# Editing an antibody Fv against the alkaline proteinase inhibitor of Yersinia ruckeri

The target was the alkaline proteinase inhibitor from Yersinia ruckeri.

Target sequence: SSLVLPKVGDLSGQWQLQLNVSGAKICDIELKNTPITPDLIWHASGDTDCLSQLLGSAPQGWRPTPDGIMLTDETGSAVAFFERAQNGYENTLPDDAGVIVLRRVQE

Starting antibody Fv: VH: EVQLVQSGAEVKKPGESLKISCKGSGYGPIVAFIGWVRQMPGKGLEWMGIIYIYISHIRYSPSFQGQVTISADKSITTAYLQWSSLKASDTAMYYCARTGVLLQLKYWGQGTLVTVSS VL: DIVMTQTPLSSPVTLGQPASISCRSSQSLLYKSGLNFVSWLQQRPGQPPRLLIYDHHSRASGVPDRFSGSGAGTDFTLKISRVEAEDVGVYYCMQSKHRPYTFGGGTKVEIK

The predicted pose of the binder on its target:
């Protein structure tokens, strides 16, 4: 089926990142609806040390894509891509090394 | 800030063993992807393999499978590259590099020159 | 294995003039959402490699804007808009979409 670009308002809010292994640390991140660059990049903020350790650098921005969510730096350059999955969004690491899951914080 | 500090240059004879190190700072054990890259004298770059320290996964380029051993000690955030029996053809500069989830090689060690001669 | 064919082998350039380096892959490096798993590295004489560009066009932190990357799929280009003395060195493209990861053969940039 065709991919639909999610709207910023549909994805903004409080999220968590975690490597999908037992006991992995949970990193908090907020996807804001406040633009860095109008119609292109929106602010992201969170636990900078945790996010940097998990992703290789701490994202400062984000954008929706037809396939998922791109976490970015302040210029919109990619930091990590999370593909739409059954229960949230996933970054599948190469070589069967694991999956980083991006999920909304539960109600 | 991420820094990768490699052990010093080594001069060895064929048949000797060697273990070189790459110690990182500024990153934790959650996600530490350390790759090893060989550069033979006057030549280009060659991917040797990678260790995913947090989950203890190791993957070798086929050319290096069985030729070297990659390992890590996550308690001191150090990756290792090891030979059980060096050959003259192992003479090269060896770099470690930390990658992010896009497999870009963002941070590089200073290199360890290994010279193997009789 | 994905072959990365890099041209030219050597690029002598007058100070202040542009340089252009091409990299062609034997298979598409395109991934979802427009990602291309291609990086460009700079190796100055006597130094370790340094990341310049990743995701085919994104400049790494601290890289001057005279460096730009472009391309998609199988054809990628690194441009230096105005070559400076500190740009002397060897430039490599690298793909990280498929194991084993592979590098181009390198392009030596030098001042003529």
């Amino acid at each position: 089926s065709s991919l639909v670009l999610p709207k910023v308002g549909d994805l903004s809010g409080q999220w968590q990142l975690q490597l999908n292994v037992s006991g992995a640390k949970i990193c908090d991140i907020e996807l804001k609806n406040t633009p860095i660059t109008p119609d292109l990049i929106w602010h992201a903020s969170g636990d900078t040390d945790c996010l940097s350790q998990l992703l290789g650098s701490a994202p400062q921005g984000w954008r929706p894509t037809p396939d998922g969510i791109m976490l970015t730096d302040e210029t919109g350059s990619a930091v990590a891509f999370f593909e739409r999955a059954q229960n949230g969004y996933e970054n599948t690491l190469p070589d069967d090394a694991g999956v980083i899951v991006l999920r909304r914080v539960q109600e | 800030e991420v820094q990768l500090v490699q052990s010093g240059a080594e001069v060895k004879k064929p048949g000797e063993s060697l273990k070189i190190s790459c110690k990182g700072s500024g990153y934790g054990p959650i996600v530490a992807f350390i790759g090893w890259v060989r550069q033979m004298p006057g030549k280009g770059l060659e991917w040797m393999g990678i260790i995913y320290i947090y989950i203890s996964h190791i993957r070798y380029s086929p050319s290096f499978q069985g030729q070297v051993t990659i390992s890590a000690d996550k308690s001191i955030t150090t990756a290792y590259l090891q030979w059980s029996s060096l050959k003259a053809s192992d003479t090269a500069m060896y770099y470690c590099a930390r990658t992010g989830v896009l497999l870009q090689l963002k941070y590089w060690g200073q290199g360890t020159l290994v010279t193997v001669s009789s | 294995d994905i072959v990365m064919t890099q041209t030219p082998l050597s690029s002598p350039v007058t100070l202040g003039q542009p340089a252009s380096i091409s990299c062609r892959s034997s298979q598409s490096l395109l991934y979802k959402s427009g990602l291309n798993f291609v990086s460009w590295l700079q190796q100055r004489p006597g130094q370790p490699p340094r990341l310049l560009i990743y995701d085919h066009h994104s400049r790494a932190s601290g890289v001057p804007d005279r460096f730009s990357g472009s391309g998609a799929g199988t054809d990628f280009t690194l441009k230096i808009s105005r070559v400076e003395a500190e740009d002397v060195g060897v430039y490599y493209c690298m793909q990280s979409k498929h194991r084993p990861y592979t590098f181009g053969g390198g392009t030596k940039v030098e001042i003529k």

All structures and binding effects described here were computed, and only experiments could confirm them.

## The first loop of each chain

Design 1 made heavy-chain p.Gly28Ile (numbered sequentially along each chain) in CDR-H1, where glycine had grazed target Gln53. It scored level with the starting antibody, which remained the template, the basis for further edits. Isoleucine also only brushed Gln53, so its added bulk apparently found little to pack against.

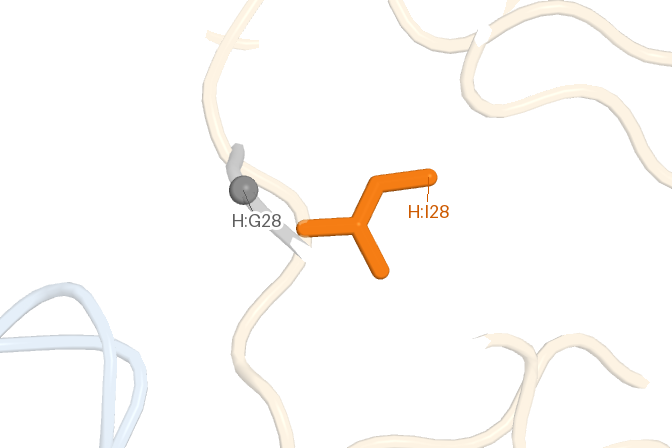
Heavy-chain p.Gly28Ile, with the old binder overlaid on the new pose, the old residue gray and the new orange; target residues, blue elsewhere, are too distant to appear. Throughout, dashed lines are the polar contacts of just the one model drawn; a bond that most other predictions lack is treated as absent in the text.

Design 2 combined light-chain p.Gly34Val + p.His56Ala, in CDR-L1 and CDR-L2, where neither residue had touched the target consistently. Predicted affinity rose, and this became the template. Val34 settled against target Thr65, Met70 and Phe81, although light-chain Ser33 lost its hydrogen bond to Thr65. Ala56 made no lasting contact. Covering a largely hydrophobic patch was the likelier benefit, but the edits were not tested separately.

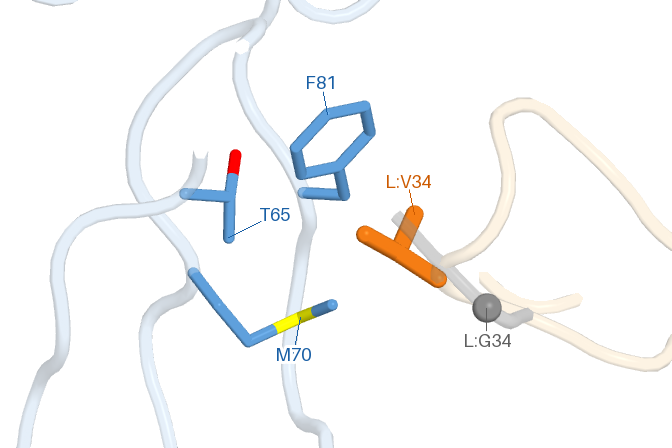
Light-chain p.Gly34Val beside target Thr65, Met70 and Phe81.

Design 3 paired heavy-chain p.Tyr27Gln + light-chain p.Arg99His. The tyrosine had skimmed target Ser52, Gln53 and Gly56, while the CDR-L3 arginine had formed a salt bridge with target Asp95. The pair scored slightly below the template and was dropped. Gln27 hydrogen-bonded to target Gln53, but His99 lost touch with the target. Shorter and mostly neutral, histidine was probably a poor substitute for arginine beside an acid.

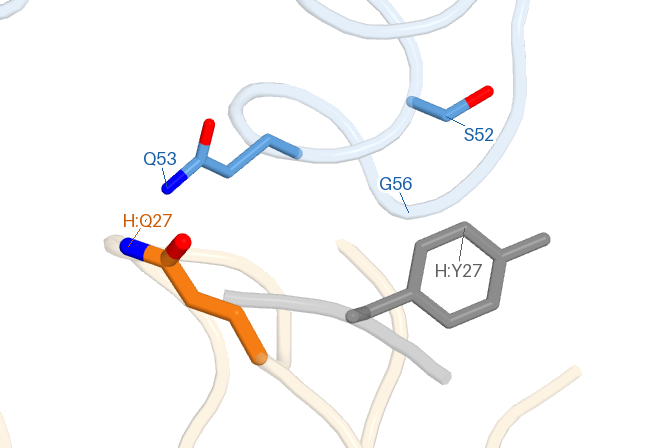
Heavy-chain p.Tyr27Gln near target Ser52, Gln53 and Gly56.

Design 4 removed the same lightly engaged tyrosine side chain through heavy-chain p.Tyr27Gly. Predicted affinity held about steady, and the template stayed. Glycine made no stable contact, suggesting that the ring was dispensable and that the previous design's small loss had come from its arginine edit.

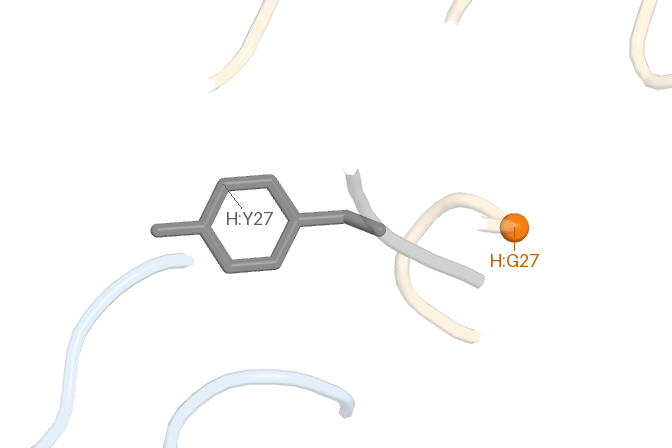
Heavy-chain p.Tyr27Gly, with the old binder overlaid on the new pose and no target residue near enough to draw.

## CDR-H3 and the surrounding loops

Design 5 carried heavy-chain p.Gly28Glu + p.Val101His. Gly28 had lain at the edge of target Gln53, and Val101, in CDR-H3, had nestled against target Leu55, Ala80 and Leu93. It underperformed in silico and was set aside. Glu28 found no steady partner, while His101 kept Leu55 and Ala80, lost Leu93 and hydrogen-bonded to target Asn91. A polar ring may have suited this greasy site poorly, though the glutamate could also have contributed.

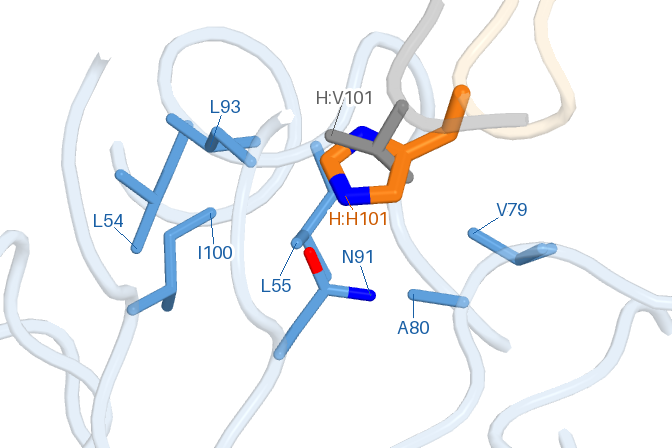
Heavy-chain p.Val101His among target Leu55, Ala80, Asn91 and Leu93.

Design 6 joined heavy-chain p.Val31Ser + light-chain p.Val34Ile. Val31 had rested on target Gln53, Leu54 and Gly56, and Val34 on target Thr65, Met70 and Phe81. The edits were expected neither to help nor to hurt, and were not kept. Ser31 retained only a glancing contact with Gln53, while Ile34 covered the same patch as valine. That patch seemed to accept either branched side chain, unless opposing effects cancelled.

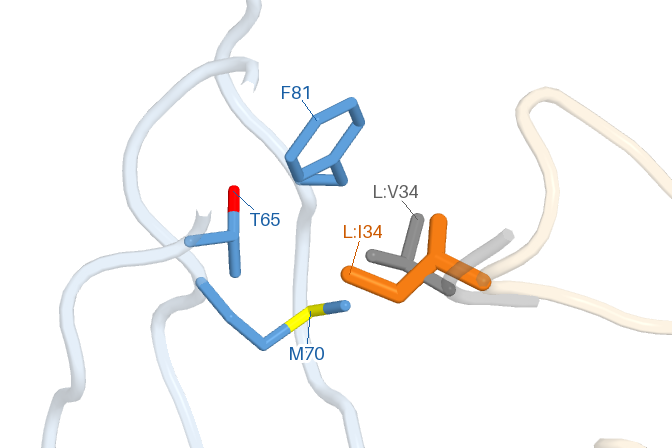
Light-chain p.Val34Ile with target Thr65, Met70 and Phe81.

Design 7 made heavy-chain p.Val101Ser alone, replacing the valine that touched target Leu55, Ala80 and Leu93. The edit was predicted to weaken binding and was discarded. Serine hydrogen-bonded to the backbone of target Val79 but gave up the valine's packing. A small polar group probably could not repay that loss, since its hydrogen bond largely replaced one with water.

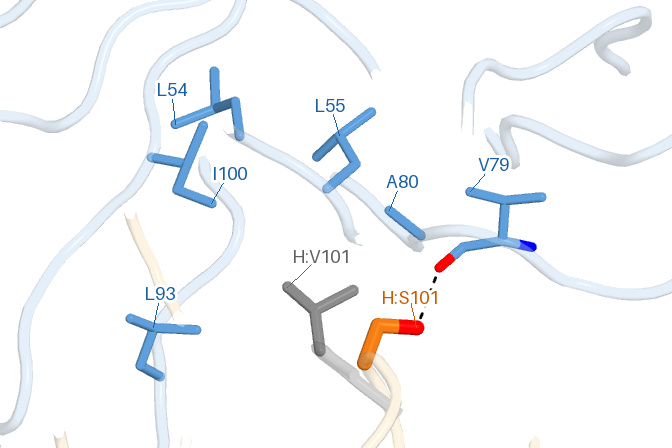
Heavy-chain p.Val101Ser among target Leu55, Val79, Ala80 and Leu93.

Design 8 combined heavy-chain p.His57Tyr + p.Val101Ser, changing the same valine and a CDR-H2 histidine that had hydrogen-bonded to the backbone of target Asp95. It scored far below the template, which stood. Tyr57 kept that bond and spread over target Asp96 and Ala97, while Ser101 again bonded to target Val79. The fall exceeded that for serine alone, suggesting that the larger ring carried a cost here despite its added contacts.

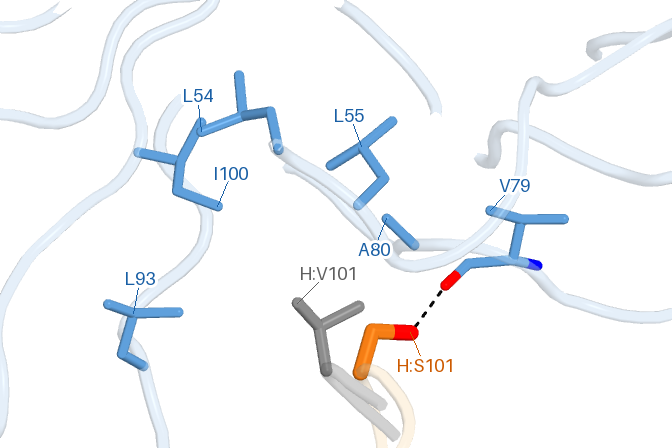
Heavy-chain p.Val101Ser in the paired design, with target Leu55, Val79, Ala80 and Leu93.

Design 9 introduced heavy-chain p.Ile55Phe in CDR-H2, where isoleucine had leaned on target Ala97. Predicted affinity fell sharply, and the edit was dropped. The complex could not be modelled reliably, so there were no new contacts to interpret. Crowding of the target loop by a rigid ring was one possible cause.

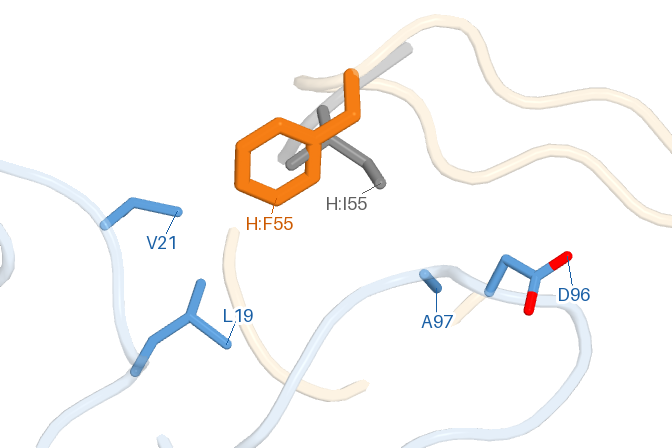
Heavy-chain p.Ile55Phe near target Leu19, Val21, Asp96 and Ala97.

Design 10 made heavy-chain p.Lys106Ser + light-chain p.Leu35Lys. The CDR-H3 lysine had just reached target Gly56 and Ser57, and the CDR-L1 leucine had packed against target Met70. The pair was predicted to weaken binding greatly and was not kept. No dependable binding arrangement emerged. Placing a charge against the hydrophobic Met70 patch was a plausible cause, but could not be separated from the loss of Lys106.

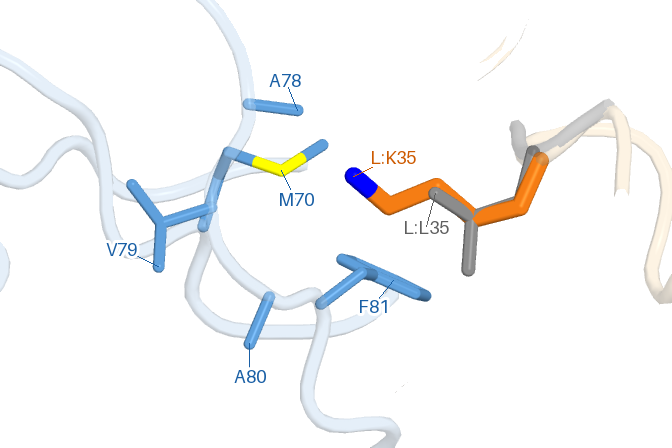
Light-chain p.Leu35Lys near target Met70, Ala80 and Phe81, with the old binder overlaid on the new pose.

Design 11 made heavy-chain p.Val101Leu, again at the valine facing target Leu55, Ala80 and Leu93. It scored slightly above the template and replaced it. Leucine kept Leu55 and reached target Ile100 in place of Ala80 and Leu93, while light-chain Leu35 gained contact with target Phe81. Unlike serine or histidine, leucine preserved the site's nonpolar character, and its extra length may have improved the fit a little.

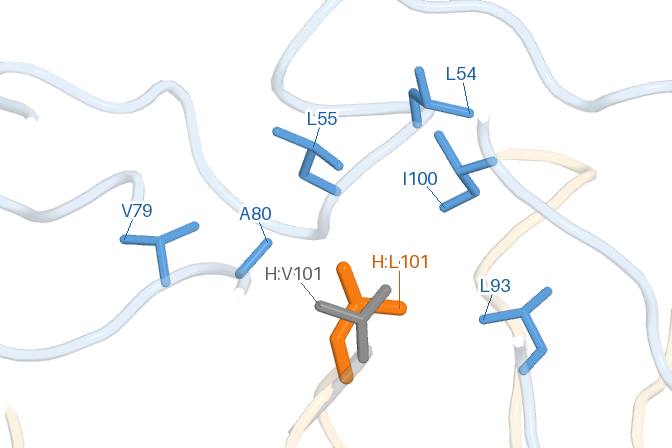
Heavy-chain p.Val101Leu among target Leu55, Ala80, Leu93 and Ile100.

## CDR-H2 and the target's acidic loop

Design 12 paired heavy-chain p.Arg59Asn + light-chain p.Asp55Tyr. Arg59 had held target Asp95 through a salt bridge and a hydrogen bond to its backbone, whereas Asp55, in CDR-L2, had scarcely met target Ala78. The design underperformed badly in silico, leaving the template unchanged. Its placement on the target was uncertain. Losing the charge pair was a reasonable explanation, although the bulky tyrosine might also have interfered.

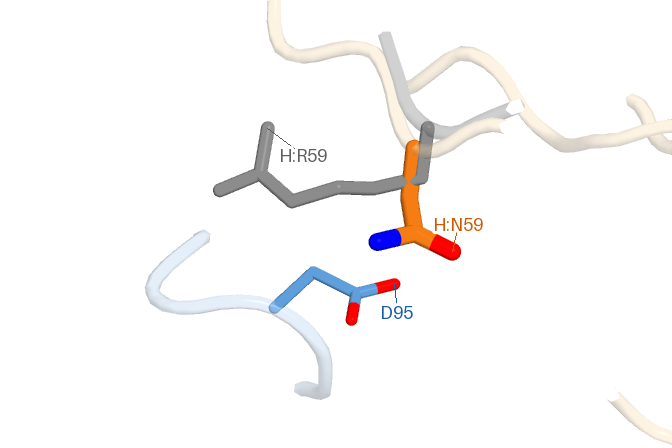
Heavy-chain p.Arg59Asn beside target Asp95.

Design 13 carried heavy-chain p.Tyr54His + p.Ile55Asn, at neighbours that had packed against target Leu19 and Ala97, respectively. It outperformed the template in silico and took its place. His54 hydrogen-bonded to the backbone of target Ala97, and Asn55 to that of Asp96 and Ala97. Heavy-chain His57 also gained a bond to the Asp96 backbone, while heavy-chain Leu101 lost target Ile100. Compact polar side chains probably matched the loop's exposed backbone better than the old pair had, though neither edit could be credited alone.

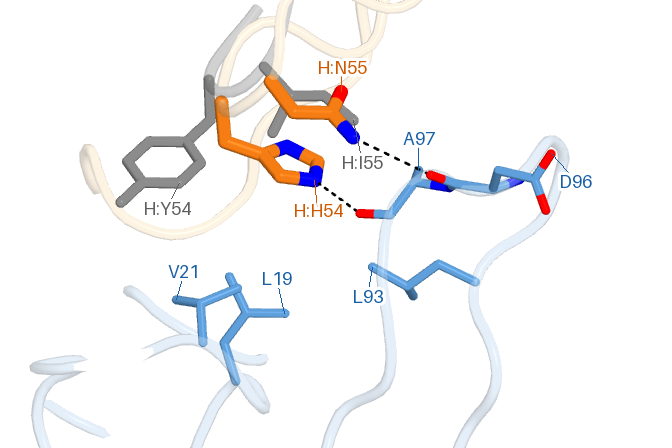
Heavy-chain p.Tyr54His + p.Ile55Asn with target Leu19, Asp96 and Ala97.

Design 14 combined heavy-chain p.Ile53Pro + p.Leu101Val. Ile53 had made no regular target contact, and Leu101 had rested on target Leu55. Predicted affinity fell, so neither edit was retained. Pro53 also stayed clear of the target, Val101 touched target Ala80 and Leu93, and heavy-chain Arg59 lost its bond to the backbone of target Asp95. Reversing the leucine edit probably cost a little, and proline may have strained CDR-H2.

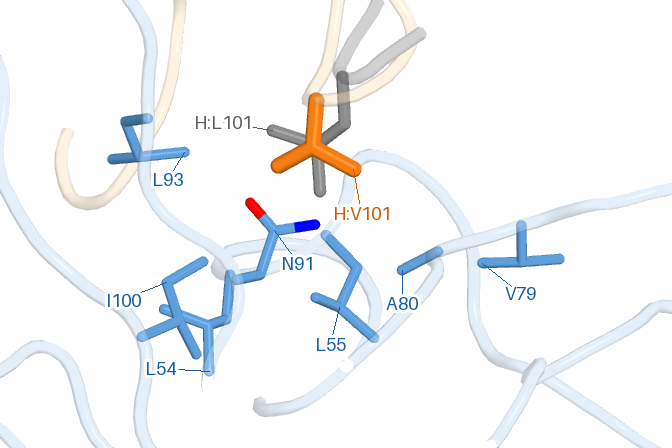
Heavy-chain p.Leu101Val among target Leu55, Ala80, Leu93 and Ile100.

Design 15 made heavy-chain p.Ala32Leu + p.His54Tyr. Ala32, in CDR-H1, had lacked a steady target partner, while His54 had bonded to the backbone of target Ala97. The pair was expected to hurt and was dropped. Leu32 gained no contact, Tyr54 merely brushed target Val21, and heavy-chain Tyr52 lost its hydrogen bond to target Asp95. This fitted a useful role for His54, although the larger leucine might have displaced nearby loops.

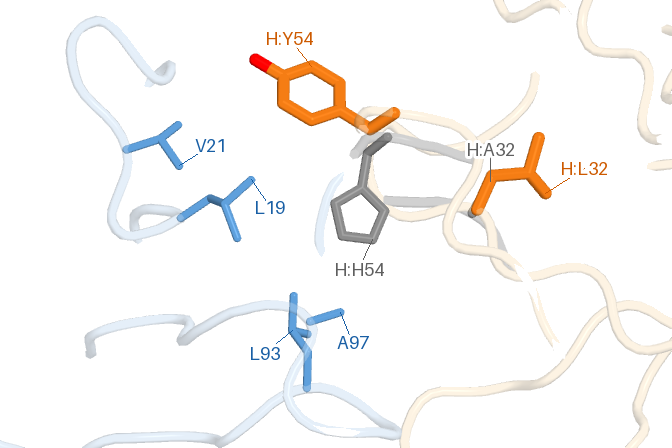
Heavy-chain p.Ala32Leu + p.His54Tyr with target Leu19, Val21, Leu93 and Ala97.

Design 16 joined heavy-chain p.Gly28Ser + p.Ile58Thr. The glycine had grazed target Gln53, and the CDR-H2 isoleucine had not engaged the target. It scored below the template and was set aside. Neither position changed its contacts, so these did not explain the result. Heavy-chain Tyr52 lost its bond to target Asp95, hinting at a loop shift, but that bond had also vanished in design 6 without a net penalty.

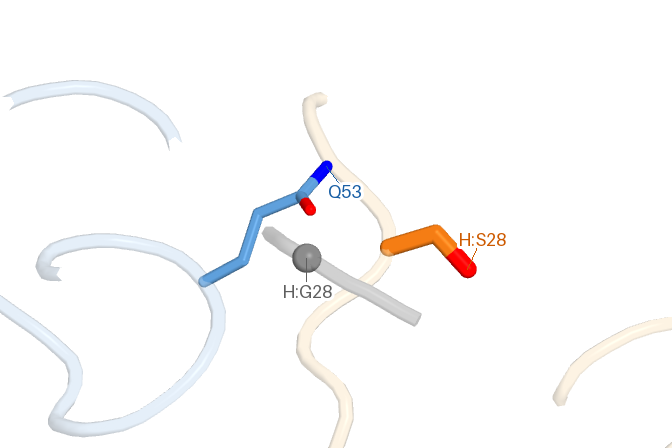
Heavy-chain p.Gly28Ser beside target Gln53.

Design 17 carried heavy-chain p.Arg59His + p.Leu101Trp, replacing the arginine paired with target Asp95 and the leucine on target Leu55. Predicted affinity fell steeply, and the template stayed. His59 touched Asp95 without the salt bridge or hydrogen bond, while Trp101 left Leu55 for target Val79, Ala80, Phe81 and Asn91. Lost charge pairing, an oversized ring or both could have been responsible.

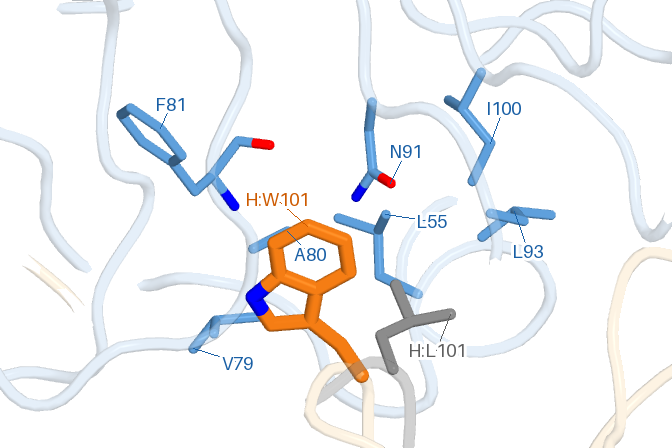
Heavy-chain p.Leu101Trp among target Leu55, Val79, Ala80, Phe81 and Asn91.

Design 18 made heavy-chain p.Gly28Gln + p.Tyr52Met. Gly28 had lightly touched target Gln53, while Tyr52 had lain against target Pro94, Asp95 and Ala97 and hydrogen-bonded to Asp95. The edits were predicted to weaken binding and were not adopted. The Gln28 backbone bonded to Gln53, but Met52 lost Pro94 and the hydrogen bond, and heavy-chain Asn55 and His57 also lost bonds to the target loop. The tyrosine's ring and hydroxyl may have helped organize that network.

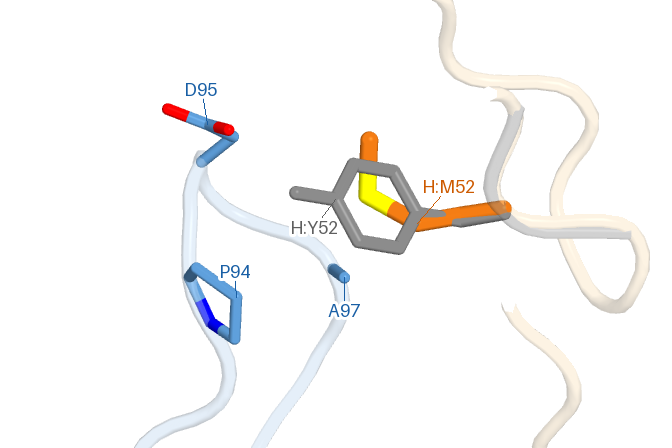
Heavy-chain p.Tyr52Met with target Pro94, Asp95 and Ala97.

## The whole interface

Design 13 was the best overall and scored far above the starting antibody, with a confidently modelled interface. It carried heavy-chain p.Tyr54His + p.Ile55Asn + p.Val101Leu and light-chain p.Gly34Val + p.His56Ala.

Final sequence: VH: EVQLVQSGAEVKKPGESLKISCKGSGYGPIVAFIGWVRQMPGKGLEWMGIIYIHNSHIRYSPSFQGQVTISADKSITTAYLQWSSLKASDTAMYYCARTGLLLQLKYWGQGTLVTVSS VL: DIVMTQTPLSSPVTLGQPASISCRSSQSLLYKSVLNFVSWLQQRPGQPPRLLIYDAHSRASGVPDRFSGSGAGTDFTLKISRVEAEDVGVYYCMQSKHRPYTFGGGTKVEIK

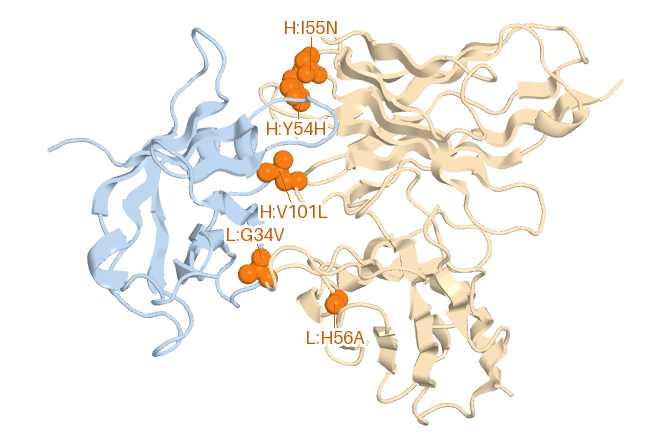
The final complex, with the target pale blue, the antibody pale orange and side chains that differ from the start as orange spheres.

Along the target loop from Pro94 to Ala97, the predictions favored hydrogen bonding and positive charge. Heavy-chain Tyr52 bonded to Asp95, and heavy-chain His54, Asn55 and His57 engaged the loop's backbone. Heavy-chain Arg59 and light-chain Arg99 supplied salt bridges to Asp95. Most of the evidence for these preferences came from paired edits.

On the hydrophobic surfaces, the predictions favored medium-sized aliphatic side chains: leucine, narrowly over valine, at heavy-chain 101 against target Leu55, and valine or isoleucine at light-chain 34, beside light-chain Leu35, over target Met70 and Phe81. Heavy-chain positions 27 and 28 offered no evident gain.

The predictions argued against serine at heavy-chain 101 and phenylalanine at heavy-chain 55, each tested alone. Less directly, they disfavored histidine or tryptophan at heavy-chain 101, tyrosine at heavy-chain 57, lysine at light-chain 35, and replacing heavy-chain Tyr52 or Arg59. Added contacts alone were no guarantee: the favored designs placed polar groups against the target's acidic loop and suitably sized nonpolar groups against its hydrophobic patches.